The binder covers a surface of an MPN domain-containing protein where helical segments, adjoining loops and a few strand residues bring nonpolar side chains together with glutamines and arginines. Every structure and binding effect described here is a computational prediction, not a measurement.

Target sequence: MAIQLERTLVNRILAHAQQTPEQEVCGLVGAGNGVARSVYAVKNVAAQADRLFAMDPQQQIDAMRRMRDSGEELFAIYHSHPHAPAVPSATDLQQAAYPAALYLIISLNTRGVLEMQGYRLRGQQVEAVELEMGGD

Starting binder sequence: MNALAIMYLEVMEKVIKEDPYAEEYIKFLLPQWMNKIKNSVSKEEYEKYKEQFKEIVDKYKDRLTDEEVLELIEEYFR

The 78-residue minibinder meets this surface with its first two helices and their connecting loop, lying across the target helix that carries P57 and R68. Each variant is compared with the parent sequence, the best design so far, and its mutations are carried forward only if predicted binding improves.

## Variant 1

The predicted verdict on V15->L, D19->L and P31->N is greatly reduced binding. In the parent sequence, binder V15 meets target I61, loop residue D19 forms a salt bridge with target R65, and P31 grazes target A97. The variant cannot be placed reliably on the target, so its contacts are unknown. Removal of the charge pair is a plausible but unisolated cause.

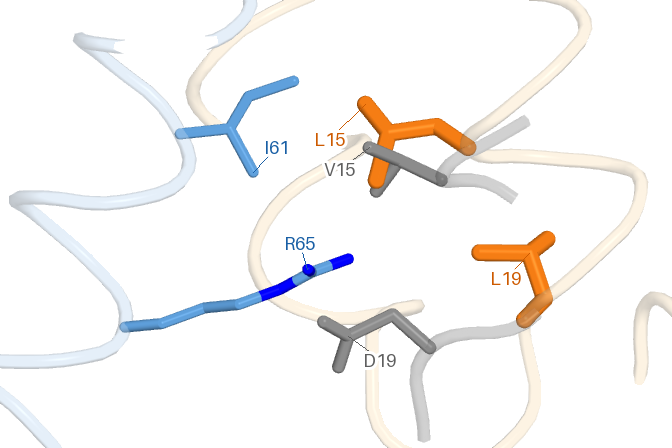
V15->L and D19->L are shown near target I61 and R65, with old side chains gray, new ones orange and target residues blue. Here and below, any dashes link polar atoms that lie close in one sampled model; the description keeps to bonds found in a majority of the models.

## Variant 2

With V11->A and N39->H, the binder is predicted to grip the target better. In helix 1, alanine keeps target P57 but gives up Q58, while in helix 2, histidine reaches target Q94 as well as Q95. Binder Y8 also gains a hydrogen bond to the target M55 backbone, perhaps because the smaller alanine lets helix 1 settle differently. Both mutations enter the parent sequence.

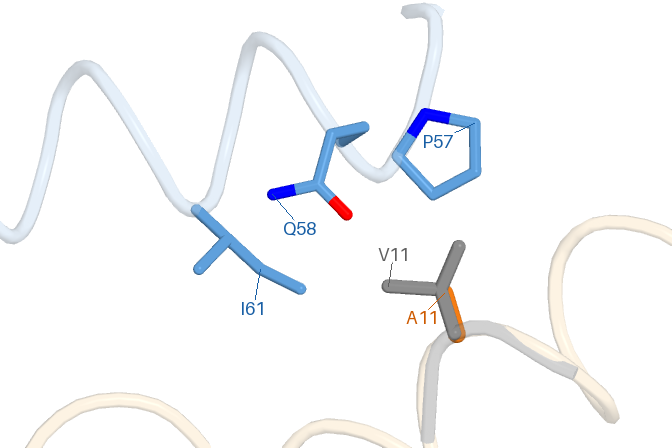
V11->A is shown with target P57, Q58 and I61.

## Variant 3

If Y25->I and W33->M are engineered into helix 2, the binder is expected to be a looser partner. Isoleucine keeps target M64 and gains I61 but leaves R65 and R68. Methionine makes no lasting contact, whereas tryptophan covered target P57 and I61 and hydrogen-bonded to Q60. The salt bridge from binder E24 to target R68 also disappears. Losing either aromatic residue could contribute.

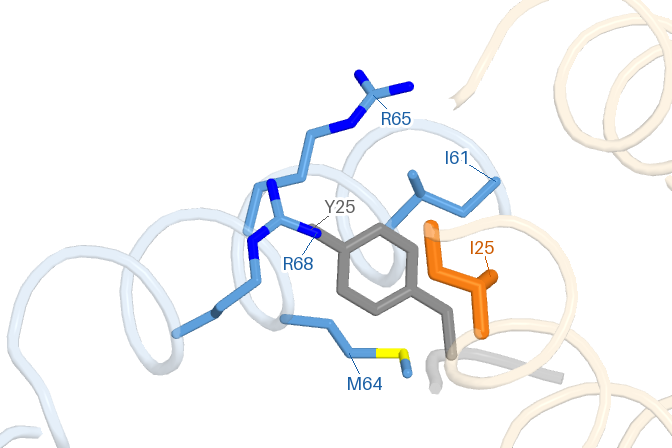
Y25->I is shown with target I61, M64, R65 and R68.

## Variant 4

K14->N with F28->R registers as a predicted regression from the parent sequence. Binder K14 only skimmed target Q58, whereas F28 lay against target M64 and Y98. Arginine retains M64 and hydrogen-bonds to the Y98 backbone, but its charge probably suits this nonpolar patch poorly. Farther along helix 2, K36 loses target F53 and H39 loses target Q95.

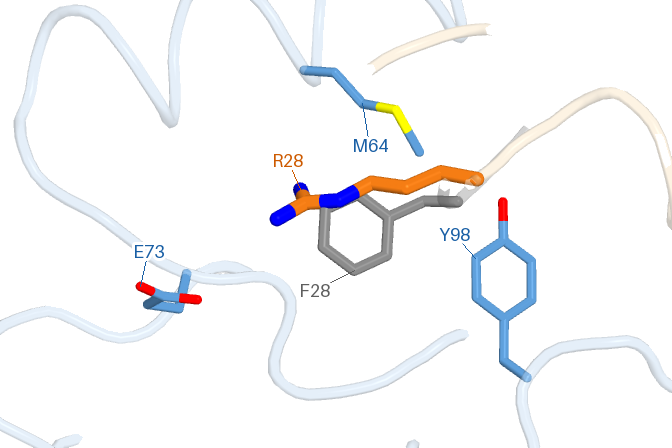
F28->R is shown with target M64, E73 and Y98.

## Variant 5

Modeled here are L4->F, Y21->L and N35->Y, which appear to impair binding severely. Binder position 4 still touches target A54. Leucine stays against target R68 but cannot make the hydrogen bond that Y21 supplied. Binder Y35 keeps target Q95 and trades A97 for Q94, bonding to its backbone, while binder K36 loses target F53. These mixed changes do not readily explain so large a decline.

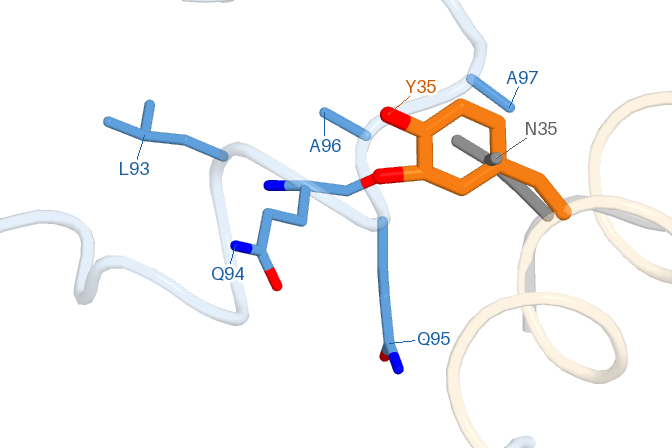
N35->Y is shown with target residues L93 through A97.

## Variant 6

The variant carrying H39->L and S40->T looks about equal to the parent sequence in predicted binding. Leucine touches target Q94 and Q95 just as histidine does, and neither residue at binder position 40 engages the target consistently. The histidine ring therefore seems dispensable, although neither mutation is kept.

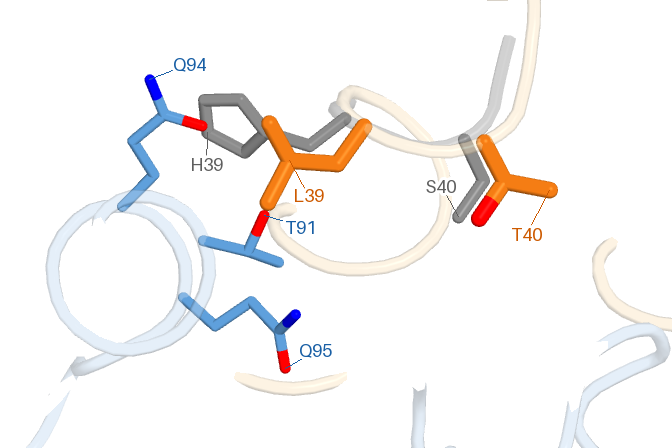
H39->L and S40->T are shown with target T91, Q94 and Q95.

## Variant 7

The computed verdict on Y21->E and W33->M is much weaker binding. Glutamate replaces the tyrosine's packing and hydrogen bond at target R68 with a salt bridge. Methionine holds target P57 and I61 this time but lacks the hydrogen bond to Q60, and binder K36 loses target F53. The new charge pair apparently cannot make up for two lost aromatic side chains.

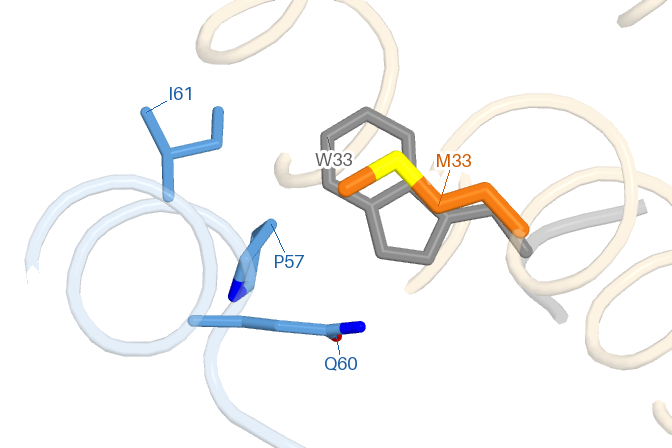
W33->M is shown with target P57, Q60 and I61.

## Variant 8

With V15->L and L29->V, the modeled grip on the target improves. Binder L15 maintains contact with target I61, V29 touches I61 in addition to target Q60, and binder Y25 joins them there. Lengthening one aliphatic side chain while shortening another may fit the two helices more closely around that isoleucine. Both mutations are carried forward, and their success suggests that V15->L alone does not account for variant 1.

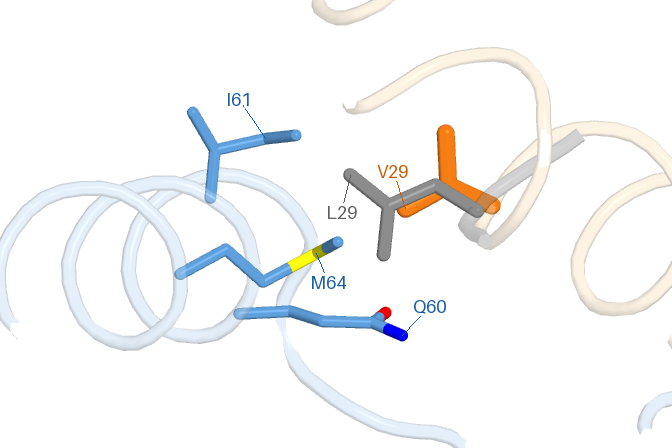
L29->V is shown with target Q60, I61 and M64.

## Variant 9

If Y25->I and F28->V are introduced, predicted affinity is essentially unchanged. Isoleucine keeps target I61 and M64 but loses R65, and valine keeps target M64 and Y98 but loses target L28, L74 and I77. Several contacts elsewhere also lapse. A new salt bridge between binder D19 and target R68 may offset these losses. The parent sequence stands.

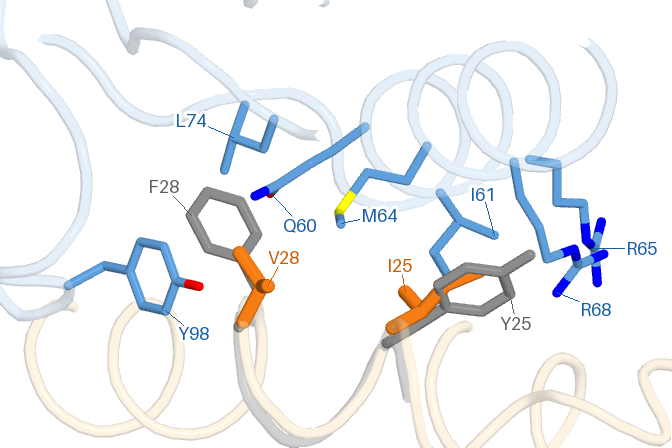
F28->V and Y25->I are shown with target residues including I61, M64, R65, L74 and Y98.

## Variant 10

Y25->P with V29->A registers as a large regression in computed binding. Of the tyrosine's target partners, I61, M64 and R65, proline retains only M64. Alanine scarcely reaches target Q60 and loses I61. Binder D19 again pairs with target R68, but the thinner nonpolar cover, together with proline's tendency to disrupt helices, probably outweighs that gain.

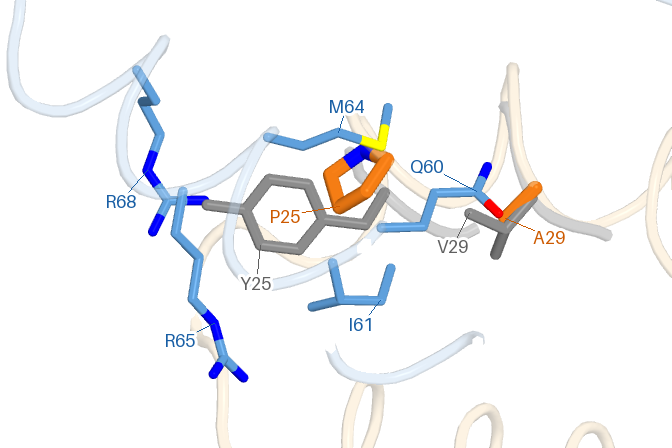
Y25->P and V29->A are shown with target Q60, I61, M64, R65 and R68.

## Variant 11

This model combines F28->V, Q32->M and K36->N, which appear to enhance binding. Valine touches target M64, L74 and Y98, releasing target L28 and I77. Methionine exchanges a hydrogen bond to target Q60 for nonpolar contact with M55 and I77. Asparagine keeps only target A54, forfeiting the lysine's hydrogen bonds to Q95 and the F53 backbone. Binder P31 and N35 both gain target A97.

The flexible methionine may take over hydrophobic surface vacated by the phenylalanine, although no single mutation can be credited. All three join the parent sequence.

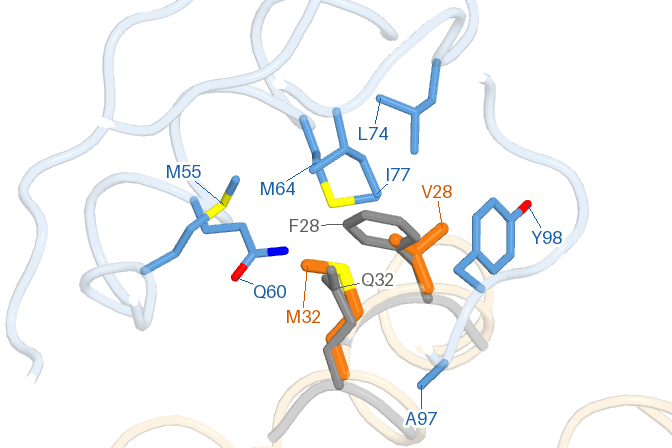
F28->V and Q32->M are shown with target residues including M55, Q60, M64, L74 and I77.

## Variant 12

The variant with A11->V and V28->Y looks like a step backward in predicted binding. Valine regains target Q58, and tyrosine adds a hydrogen bond to the target Y98 backbone. However, binder Y8 loses its bond to target M55, and binder P31 and N35 leave target A97. The extra bulk may shift the binder enough to cost contacts elsewhere.

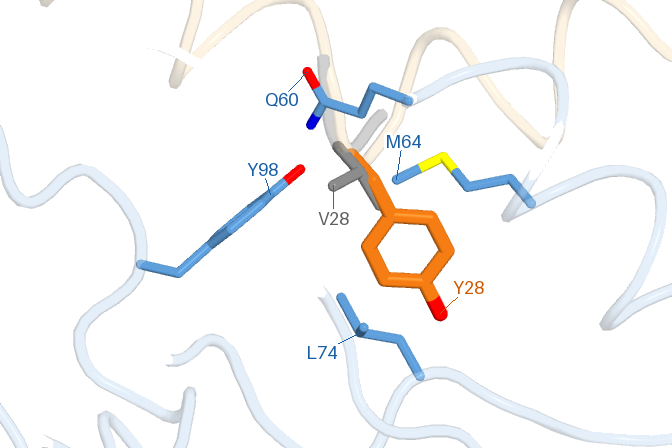
V28->Y is shown with target Q60, M64, L74 and Y98.

## Variant 13

The verdict on Y8->P and M32->W is sharply reduced predicted binding. Proline remains against target P57 but loses the hydrogen bond to M55 and may distort helix 1, where L4 leaves target A54. Tryptophan gives up target M55 and spreads over F53, I77, A97, Y98 and Y103, while binder V28 loses target L74. Either mutation could be responsible despite the broader coverage.

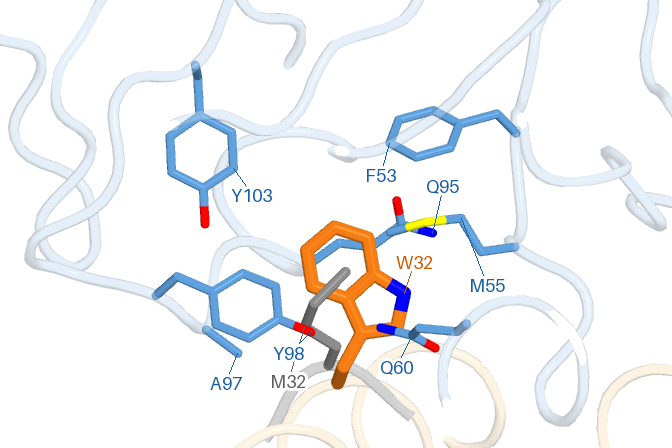
M32->W is shown with target residues including F53, M55, A97, Y98 and Y103.

## Variant 14

With Y21->F and W33->M, the binder is expected to hold the target less well. Phenylalanine preserves the loop's contact with target R68. Methionine keeps target P57 but loses I61 and the hydrogen bond to Q60, and binder Y25 also leaves I61. The contacts point to the missing tryptophan, whose indole offers both a broad face and a hydrogen-bond donor.

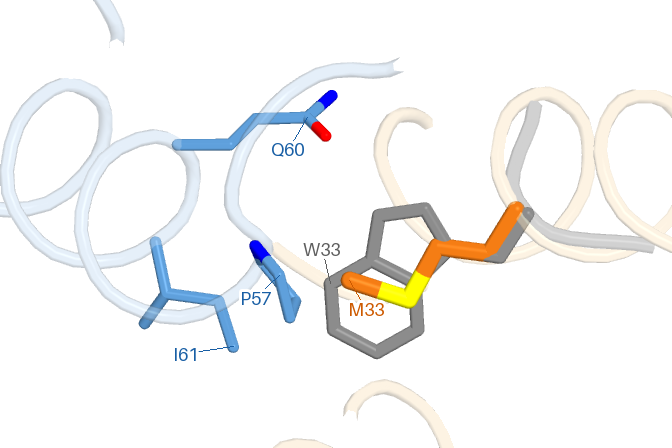
W33->M is shown with target P57, Q60 and I61.

## Variant 15

If Y8->V, P31->L and M32->F are built in, the binder becomes a far looser partner in the model. Valine cannot hydrogen-bond to target M55 and hardly reaches P57, while leucine only brushes target A97. Phenylalanine meets target F53, M55, Q60, A97 and Y98 but loses I77. As in variant 13, removal of binder Y8 coincides with a ring at position 32, so their effects cannot be separated.

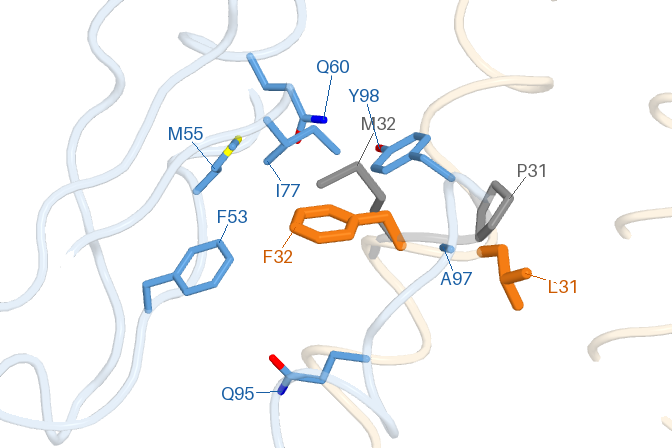
M32->F and P31->L are shown with target residues including F53, M55, I77, A97 and Y98.

## Variant 16

Y8->R with D19->G falls behind the parent sequence in predicted binding. Arginine lies against target P57 without reproducing the bond to M55, and glycine abolishes the salt bridge to target R65. Binder Y25 and V29 also lose target I61. Removing two polar anchors plausibly unsettles the neighboring hydrophobic contacts.

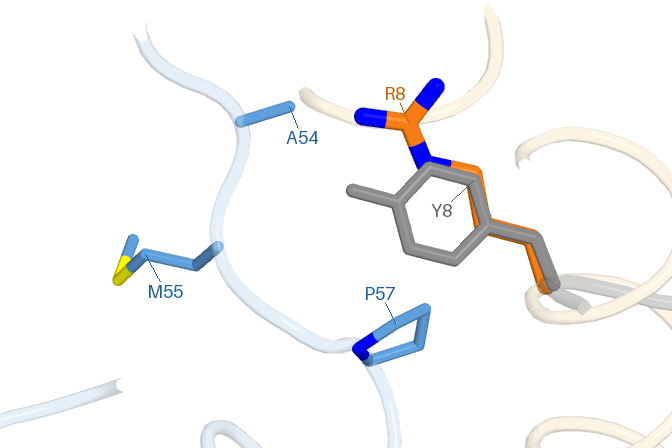
Y8->R is shown with target A54, M55 and P57.

## Variant 17

Modeled together, L4->V, Y25->R and V28->F appear to impair binding. Binder position 4 moves from target A54 to V45. Arginine loses target I61 and brings a positive charge close to target R65, which is probably repulsive. Phenylalanine recovers target L28 and I77 and bonds to the Y98 backbone, but binder P31 and N35 leave target A97, as they did with a ring at this position in variant 12.

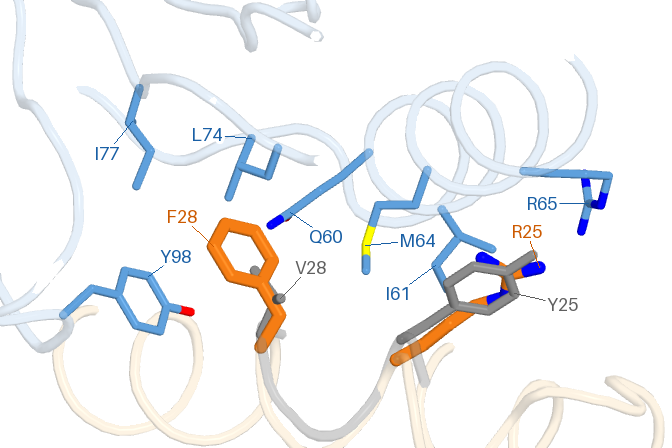
V28->F and Y25->R are shown with target residues including I61, M64, R65, I77 and Y98.

## Variant 18

The variant bearing Y8->V and D19->W looks like a long step backward in computed binding. Valine still touches target P57 and tryptophan rests against target R65, but the hydrogen bond to the target M55 backbone and the salt bridge are both gone. Simple contact seems a poor substitute for these polar interactions, even with binder N35 newly bonded to target Q94.

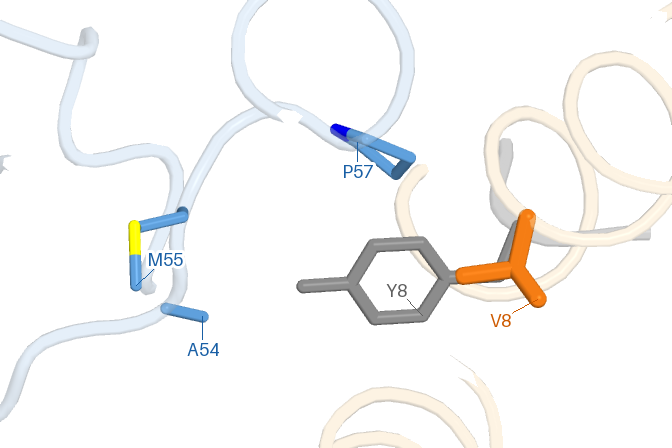
Y8->V is shown with target A54, M55 and P57.

## Variant 19

The predicted verdict on L4->A, L15->V and K27->R is reduced binding. Alanine no longer reaches target A54, valine still meets target I61, and binder position 27 remains at the fringe of target Y98. Binder Y8 loses its hydrogen bond to target M55, suggesting that one or both leucines help position helix 1.

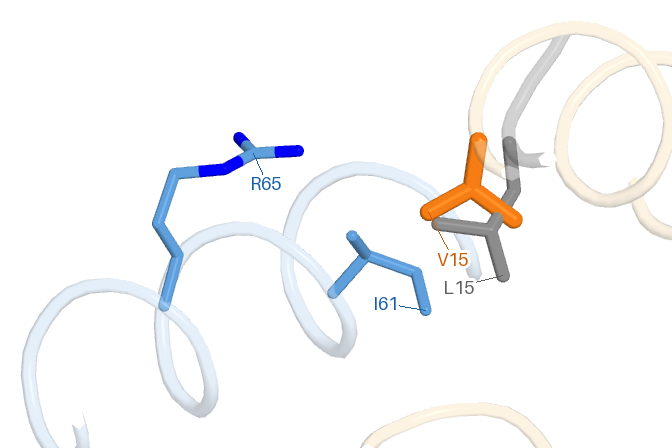
L15->V is shown with target I61 and R65.

## Final design and target preferences

The best design is variant 11, which carries V11->A, V15->L, F28->V, L29->V, Q32->M, K36->N and N39->H. Its predicted binding is far better than that of the starting binder, and its interface is modeled with confidence.

Final binder sequence: MNALAIMYLEAMEKLIKEDPYAEEYIKVVLPMWMNNIKHSVSKEEYEKYKEQFKEIVDKYKDRLTDEEVLELIEEYFR

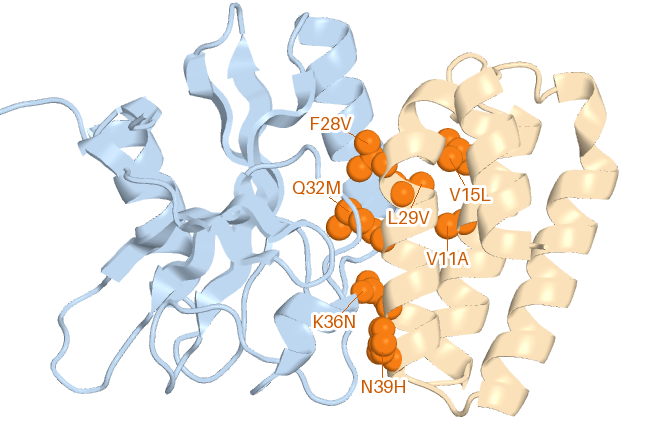
The final complex is shown with the target pale blue, the binder pale orange and side chains that differ from the start as orange spheres.

The predictions favor a closely fitted aliphatic center surrounded by aromatic and polar anchors, although each position's role is inferred from combined mutations. In the center, they favor a small binder residue at 11 beside target P57, leucine at 15 and valine at 29 around target I61, compact valine at 28 against target M64, L74 and Y98, and flexible methionine at 32 reaching target M55 and I77.

The favored anchors are binder Y8, bonded to the target M55 backbone; W33, covering target P57 and I61 while bonding to Q60; acidic D19, paired with target R65; and the rings of Y21 and Y25 near target R68 and R65. Binder position 39 appears to accept histidine or leucine, and position 25 tolerates isoleucine in one combination.

The predictions disfavor variants that remove the polar anchors, put proline at binder position 8 or 25, or place arginine at 25 or 28. Once the aliphatic center is in place, variants with large rings at binder position 28 or 32 also fare worse, even where those rings touch more of the target.